The target is a DUF3343 domain-containing protein from Megasphaera.

Target sequence: MERYGLILFPETREAMTAEKEGRAHGFTVRIVPTPGKLVASCGFSLRYELSGEEALYHFLQDLFVRTDGWYHVMRQGLSTEYERWK

Starting nanobody, numbered sequentially along its chain: QVQLQESGGGSVQAGGSLTLSCAASGYTDSNIAMGWFRQAPGKENEGVAAIFGGGDLLTYADSVKGRFTISRDNAKDTVYLRMNSLKPEDTAIYYCASKDPKYRFGGPWKYWGQGTQVTVSS

A model of the two together, with the target as the first chain:
Amino acid sequence: MERYGLILFPETREAMTAEKEGRAHGFTVRIVPTPGKLVASCGFSLRYELSGEEALYHFLQDLFVRTDGWYHVMRQGLSTEYERWK
Amino acid sequence: QVQLQESGGGSVQAGGSLTLSCAASGYTDSNIAMGWFRQAPGKENEGVAAIFGGGDLLTYADSVKGRFTISRDNAKDTVYLRMNSLKPEDTAIYYCASKDPKYRFGGPWKYWGQGTQVTVSS
Repeated sequence: MERYGLILFPETREAMTAEKEGRAHGFTVRIVPTPGKLVASCGFSLRYELSGEEALYHFLQDLFVRTDGWYHVMRQGLSTEYERWK
Repeated sequence: QVQLQESGGGSVQAGGSLTLSCAASGYTDSNIAMGWFRQAPGKENEGVAAIFGGGDLLTYADSVKGRFTISRDNAKDTVYLRMNSLKPEDTAIYYCASKDPKYRFGGPWKYWGQGTQVTVSS
């Protein structure tokens, strides 16, 4: 079973800012294509590790980065489940 | 006890300028993260600008980039928001906020001022 976080954004610029600044401040994050199962304004999302989730959430608020939802992703075999966290 | 007090609000015509001040007391470390937030009638509180550490990280909302400048005077424990090219959309109550001293960044905004009104007329 694989679990990780996923952040959706209203625009690509927000995702790029979140990745750049998150990495610069010690977060393990990377841009990934937005899963087709999720309704999104933009085709890019940010994958993050759940262990640092609260810190990342407040950090992006400090940067005034706009987000369109934070999801917990659970992948087991061919099954992928999404649960909105914020 | 940490206390924040805003000043410098007022009324101005569109295109005008104002500078807000936030005096902080009760801190022993002049590198406390501080920021400006605003709330327009019927809208949620939104971030405007913030300053972290000794000024090595400054953040701005997209709606104010290029028009607003945050700065601090560590000798006076005061943070400023210089607002230029003001628009009617900037009309709001502006609040100063700071974090618990143990956070350089991240963590919640813990201490809040009472707010100062800025009104921009067309």

Every structure here is computed, and every effect on binding is judged from a model's assessment of the interface rather than measured.

The first variant combines Leu57→Pro in the nanobody's CDR2 loop with Gly106→Ser in CDR3. Leu57 only grazes target His25, while the backbone of Gly106 hydrogen-bonds to target Asp62. The result is a predicted loss of affinity, and the starting design remains the parent sequence, which changes only when a variant improves on it. The nanobody can no longer be placed reliably on the target. Both mutations restrict backbone freedom, so either could distort a binding loop.

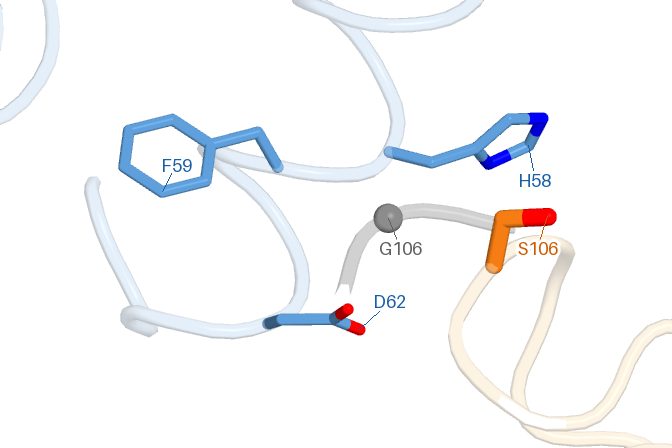
Gly106→Ser beside target His58, Phe59 and Asp62, with the old residue in gray, the new one in orange and target residues in blue. Only one of the repeated predictions is pictured each time, with dashes for its possible hydrogen bonds; the text goes by what most predictions agree on, which may be fewer bonds.

Phe52→Ala removes a CDR2 aromatic ring that rests against target Asp62. Predicted affinity falls. No dependable binding mode emerges, which suggests that a methyl group is too small to replace the surface the ring supplies.

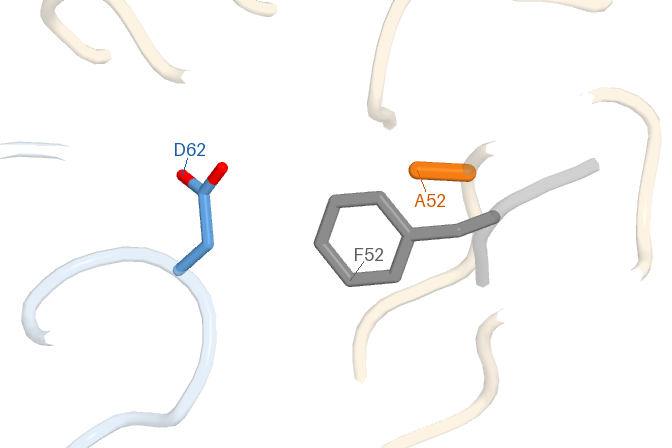
Phe52→Ala beside target Asp62.

Gly106→Ala and Pro108→Trp alter two CDR3 residues, the first bonded through its backbone to target Asp62 and the second just reaching target His58. The pair is computed to be unfavorable. The placement of the nanobody is uncertain, and the cause could be crowding at 106, the bulky indole at 108, or both.

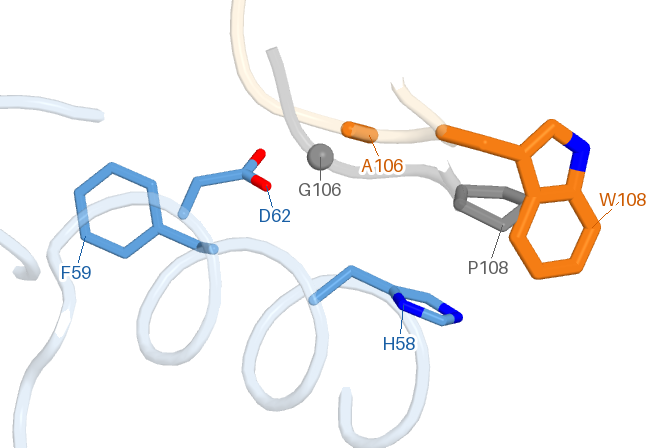
Gly106→Ala and Pro108→Trp with target His58, Phe59 and Asp62.

Thr59→Asn in CDR2 is paired with Gly107→Ile in CDR3. Thr59 hydrogen-bonds to the backbone of target Asp62 and lies against target Leu63 and Phe64, whereas Gly107 skims target His58 and Asp62. These mutations are expected to reduce affinity. The model settles on no clear complex. Asparagine lacks threonine's methyl group and isoleucine adds branched bulk, but their effects cannot be separated.

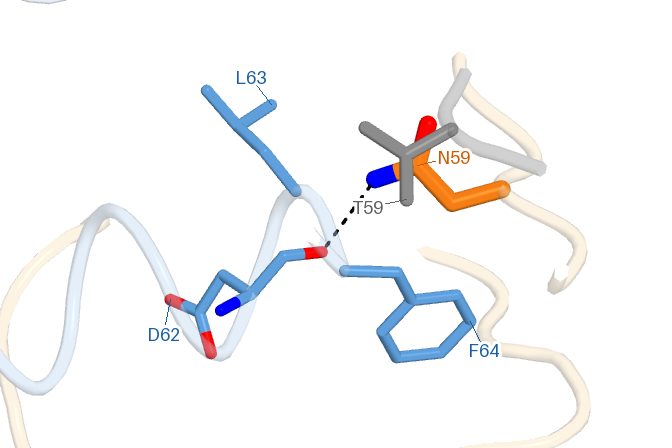
Thr59→Asn with target Asp62, Leu63 and Phe64.

Gly106→Gln changes only the glycine whose backbone bonds to target Asp62. It brings a predicted loss. Although the new contacts cannot be assigned with confidence, this single mutation suggests that the loop depends on glycine's small size or its unusual range of backbone angles.

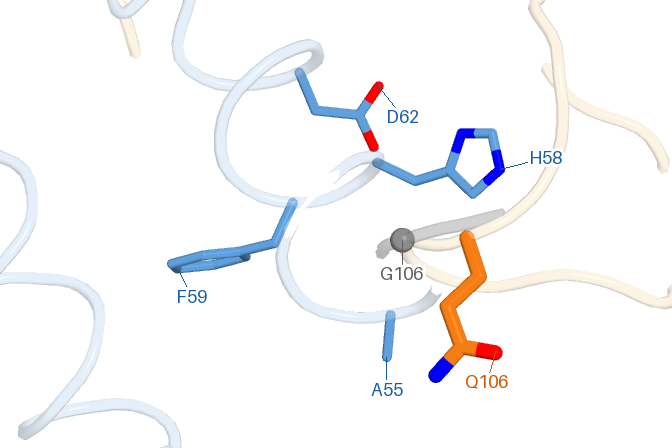
Gly106→Gln among target Ala55, His58, Phe59 and Asp62.

Phe105→Leu and Pro108→Leu put two leucines into CDR3. Phe105 sits against target His25 and Phe59, and Pro108 lightly touches target His58. Predicted affinity falls, and the bound arrangement becomes uncertain. Leucine preserves hydrophobicity, but offers neither phenylalanine's flat face nor proline's backbone constraint, and either may matter.

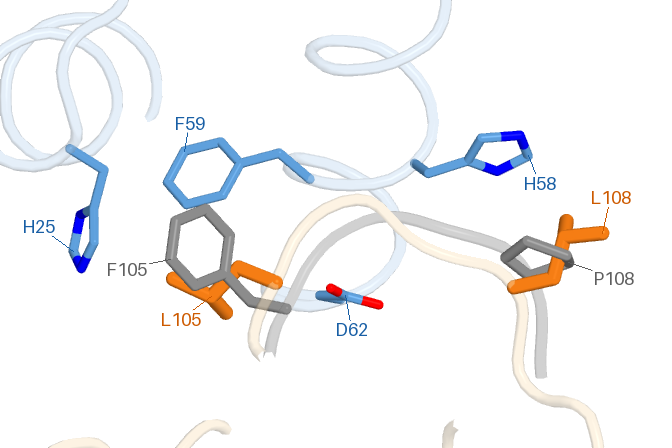
Phe105→Leu and Pro108→Leu with target His25, His58, Phe59 and Asp62.

Ala50→Tyr enlarges a small CDR2 side chain that contacts target Phe64. The mutation is expected to enhance affinity and enters the parent sequence. Tyr50 reaches both Asp62 and Phe64 of the target, and the nanobody's framework Ala61 now meets Phe64 too. The ring probably fills space that alanine leaves empty, covering more of the target's hydrophobic phenyl group.

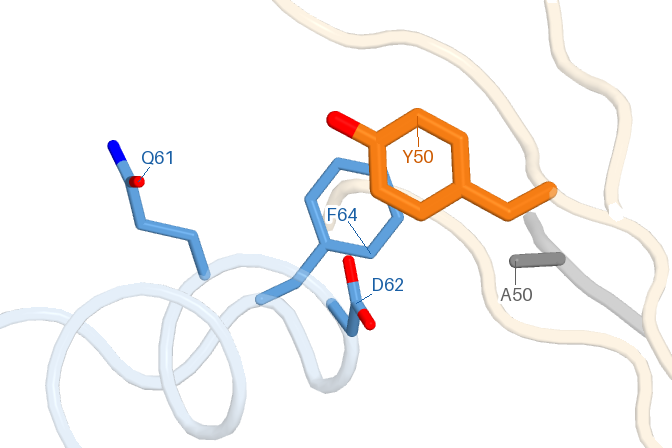
Ala50→Tyr with target Gln61, Asp62 and Phe64.

Tyr50→Trp places a larger aromatic group where tyrosine contacts target Asp62 and Phe64. The predicted loss is large. With no reliable complex to inspect, a plausible explanation is that the fused rings exceed the space that accommodates one.

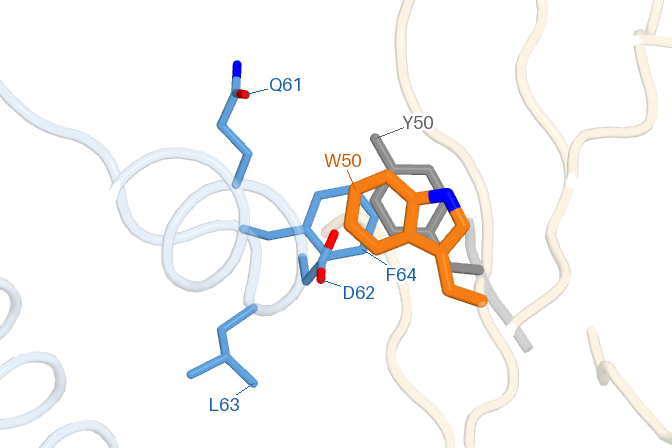
Tyr50→Trp with target Gln61, Asp62, Leu63 and Phe64.

Phe52→Pro and Pro108→Val replace the ring lying on target Asp62 and a proline that, in this parent sequence, rests against target His58. Predicted affinity falls sharply, and the nanobody has no well-defined placement. This agrees with the earlier cost of removing Phe52, although adding a proline to one loop and removing one from another could reshape both.

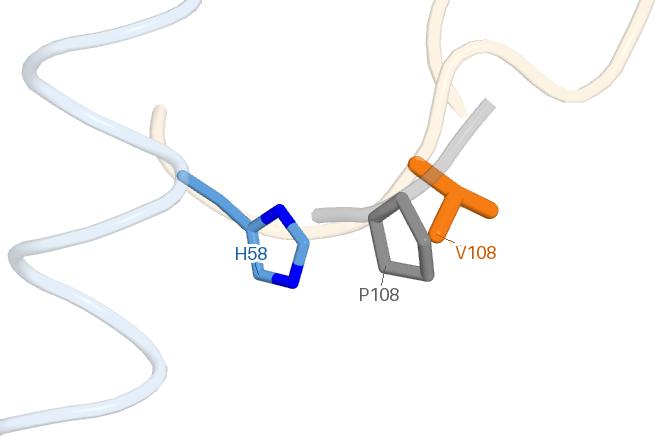
Pro108→Val beside target His58.

Tyr50→Arg exchanges the ring against target Asp62 and Phe64 for a flexible, positively charged side chain. The exchange is computed to be unfavorable. Arg50 touches both residues and forms a salt bridge with target Asp62, but the hydrogen bond from nanobody Gly106 to that aspartate disappears. A close approach of like charges, between the nanobody's own framework Asp62 and target Glu14, also disappears. Apparently these electrostatic benefits do not make up for tyrosine's fit and the lost backbone bond.

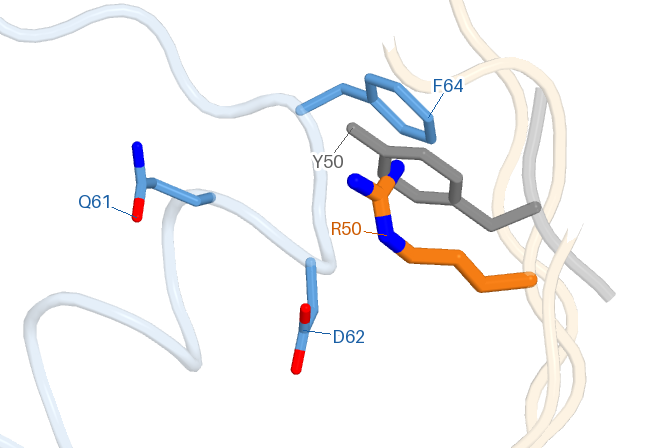
Tyr50→Arg with target Gln61, Asp62 and Phe64.

Pro108→Arg introduces a positive charge where proline lies against target His58. Predicted affinity is essentially unchanged, so the parent sequence keeps proline. Arg108 maintains the histidine contact without adding a salt bridge, suggesting that proline's ring is not essential here.

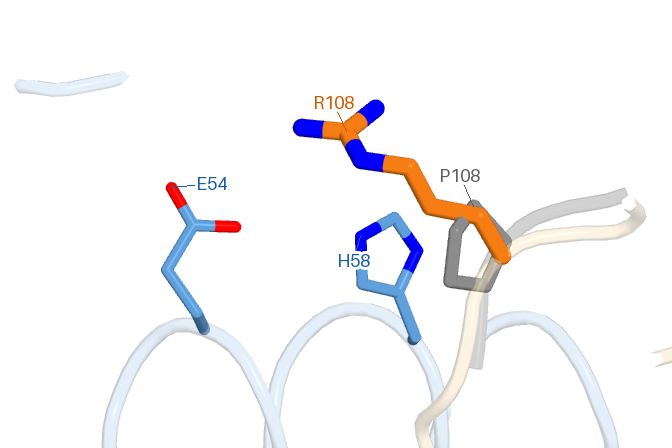
Pro108→Arg with target Glu54 and His58.

Gly106→Ile adds a branched hydrophobic side chain to the residue whose backbone bonds to target Asp62. It is expected to reduce affinity. Ile106 loses that bond and contacts target Phe27 and Ala55, while nanobody Trp109 hydrogen-bonds to the aspartate instead. Nanobody Phe105 leaves target Phe59, and framework Asp62 loses both its salt bridge to target Arg13 and its proximity to target Glu14. Making room for isoleucine seems to rearrange the interface at a cost that the new contacts do not repay.

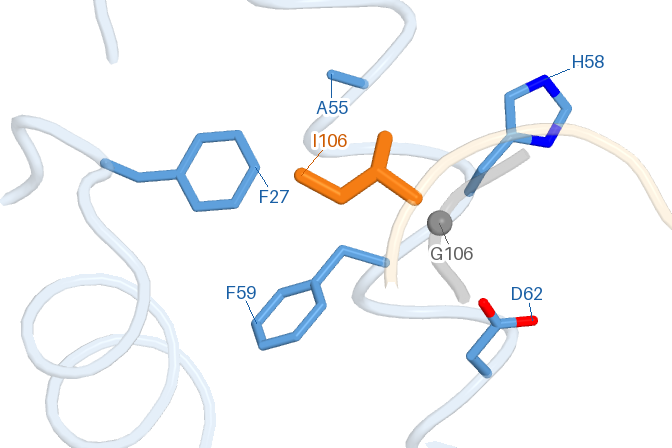
Gly106→Ile among target Phe27, Ala55, His58, Phe59 and Asp62.

Thr59→Ile and Gly106→Leu change two residues that hydrogen-bond to target Asp62, with Thr59 also touching target Leu63 and Phe64. Together they give a large predicted loss. No trustworthy binding mode remains. Isoleucine has no hydroxyl and leucine may displace CDR3, so both bonds could be compromised at once.

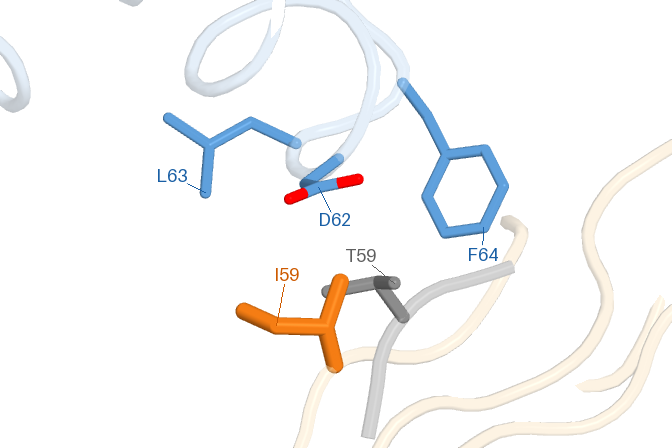
Thr59→Ile with target Asp62, Leu63 and Phe64.

Tyr50→Ala, combined with Pro108→Arg, removes the ring contacting target Asp62 and Phe64 and the proline contacting target His58. The combination is computed to be strongly unfavorable, and its contacts cannot be read reliably. Because Pro108→Arg alone is neutral, losing tyrosine is the likelier cause, though arginine may be less well tolerated in its absence.

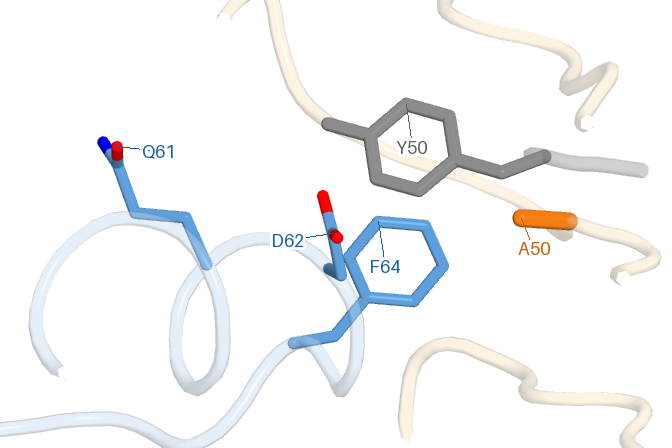
Tyr50→Ala with target Gln61, Asp62 and Phe64.

Phe105→Trp enlarges the aromatic group against target His25 and Phe59. There is no appreciable predicted change, and the parent sequence stays as it is. Trp105 keeps both partners, while framework Asp62 loses its attraction to target Arg13 along with its repulsion from target Glu14. Position 105 appears more accommodating of an indole than position 50.

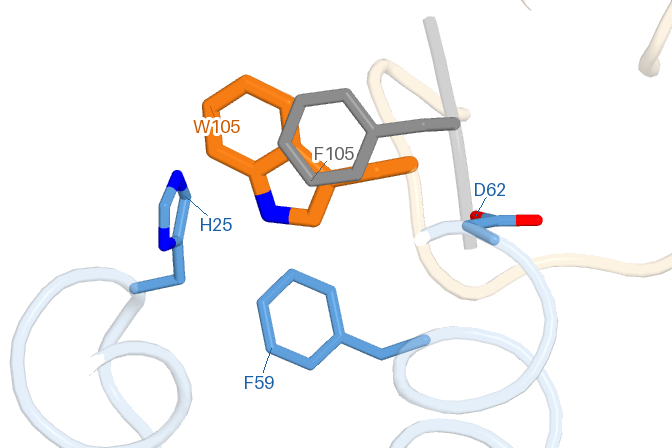
Phe105→Trp with target His25, Phe59 and Asp62.

Phe105→Arg replaces the same ring, on target His25 and Phe59, with a charged side chain. The mutation is computed to be about neutral and is not retained. Arg105 hydrogen-bonds to target His25, a polar contact that may compensate for the missing aromatic packing.

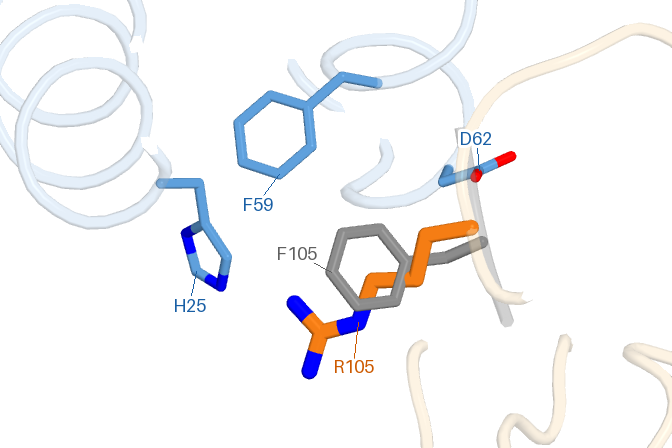
Phe105→Arg with target His25, Phe59 and Asp62.

Thr59→Tyr lengthens the residue that bonds to the backbone of target Asp62 and touches target Leu63 and Phe64. Predicted affinity falls. Tyr59 keeps the two hydrophobic contacts but loses the hydrogen bond, and nanobody Phe105 trades target His25 for target Asp62 and Leu63. Tyrosine also carries a hydroxyl, but probably holds it too far out to stand in for threonine's.

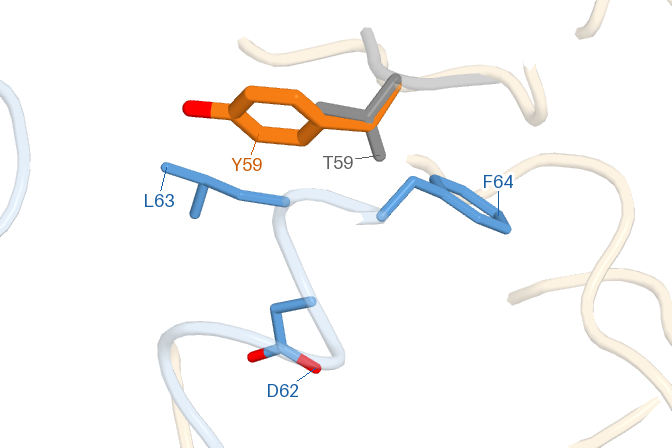
Thr59→Tyr with target Asp62, Leu63 and Phe64.

Gly107→Ala adds a methyl group to a CDR3 residue that only brushes target His58. Predicted affinity rises, and Ala107 joins Tyr50 in the parent sequence. Alanine makes only glancing contact with target His58 and Asp62. Framework Asp62 is no longer close to target Glu14, but that also occurs in variants that do not improve. The contacts therefore explain little; alanine may instead steady the loop in its bound shape.

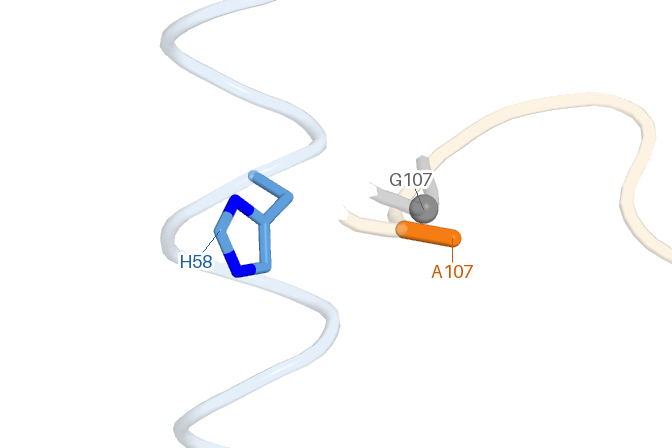
Gly107→Ala beside target His58.

Ala33→Ser in CDR1 is combined with Phe105→Trp. Ala33 has no consistent contact with the target, while Phe105 rests on target His25 and Phe59. The pair yields a predicted gain, and both mutations are kept. Ser33 likewise makes no lasting target contact, and Trp105 retains the same two partners, so the contacts do not account for the gain. Tryptophan alone is neutral in the earlier parent sequence, which hints at an indirect role for serine, but cooperation between Trp105 and Ala107 is also possible.

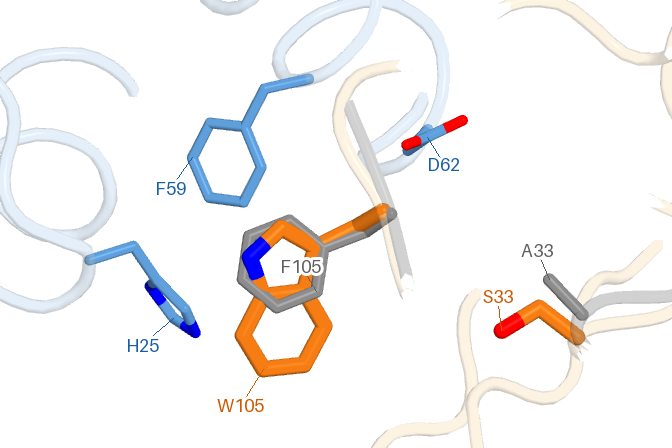
Phe105→Trp and Ala33→Ser with target His25, Phe59 and Asp62.

This variant is the best overall. It carries Ala33→Ser, Ala50→Tyr, Phe105→Trp and Gly107→Ala, and has a confidently modelled interface and a large predicted gain over the starting design.

Final sequence: QVQLQESGGGSVQAGGSLTLSCAASGYTDSNISMGWFRQAPGKENEGVAYIFGGGDLLTYADSVKGRFTISRDNAKDTVYLRMNSLKPEDTAIYYCASKDPKYRWGAPWKYWGQGTQVTVSS

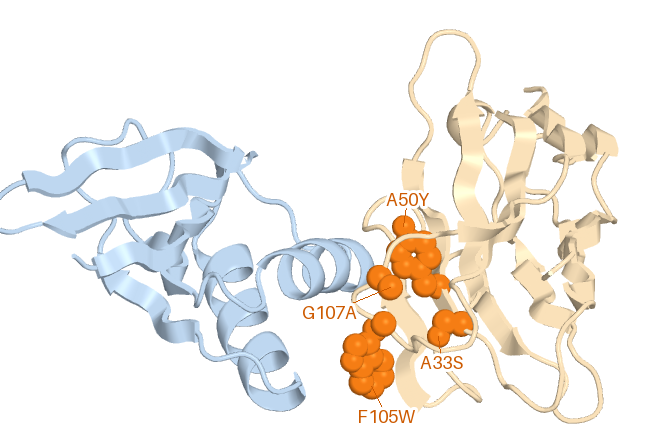
The final complex, with the target in pale blue, the nanobody in pale orange and side chains that differ from the start as orange spheres.

The predictions favor a binder that surrounds target Asp62 and covers the neighboring Leu63 and Phe64. In CDR2, this means tyrosine at 50, in preference to alanine, tryptophan or arginine, together with phenylalanine at 52 and a short, hydrogen-bonding threonine at 59. In CDR3, Lys99 forms a salt bridge to target Asp62, and Gly106 bonds to it through the backbone. Framework Ala61 contacts target Phe64 and framework Asp62 pairs with target Arg13, although these two positions, like Lys99, are untested by mutation.

Elsewhere the predictions allow more freedom. Position 105 accepts an aromatic ring against target His25 and Phe59 or an arginine bonded to His25, and position 108 accepts proline or arginine against target His58. Alanine is favored over glycine at 107, and Ser33 is supported only in company with Trp105. The changes to avoid are adding a side chain at 106, removing the rings at 50 and 52, and giving up the hydrogen bonds to target Asp62 in exchange for extra bulk or charge.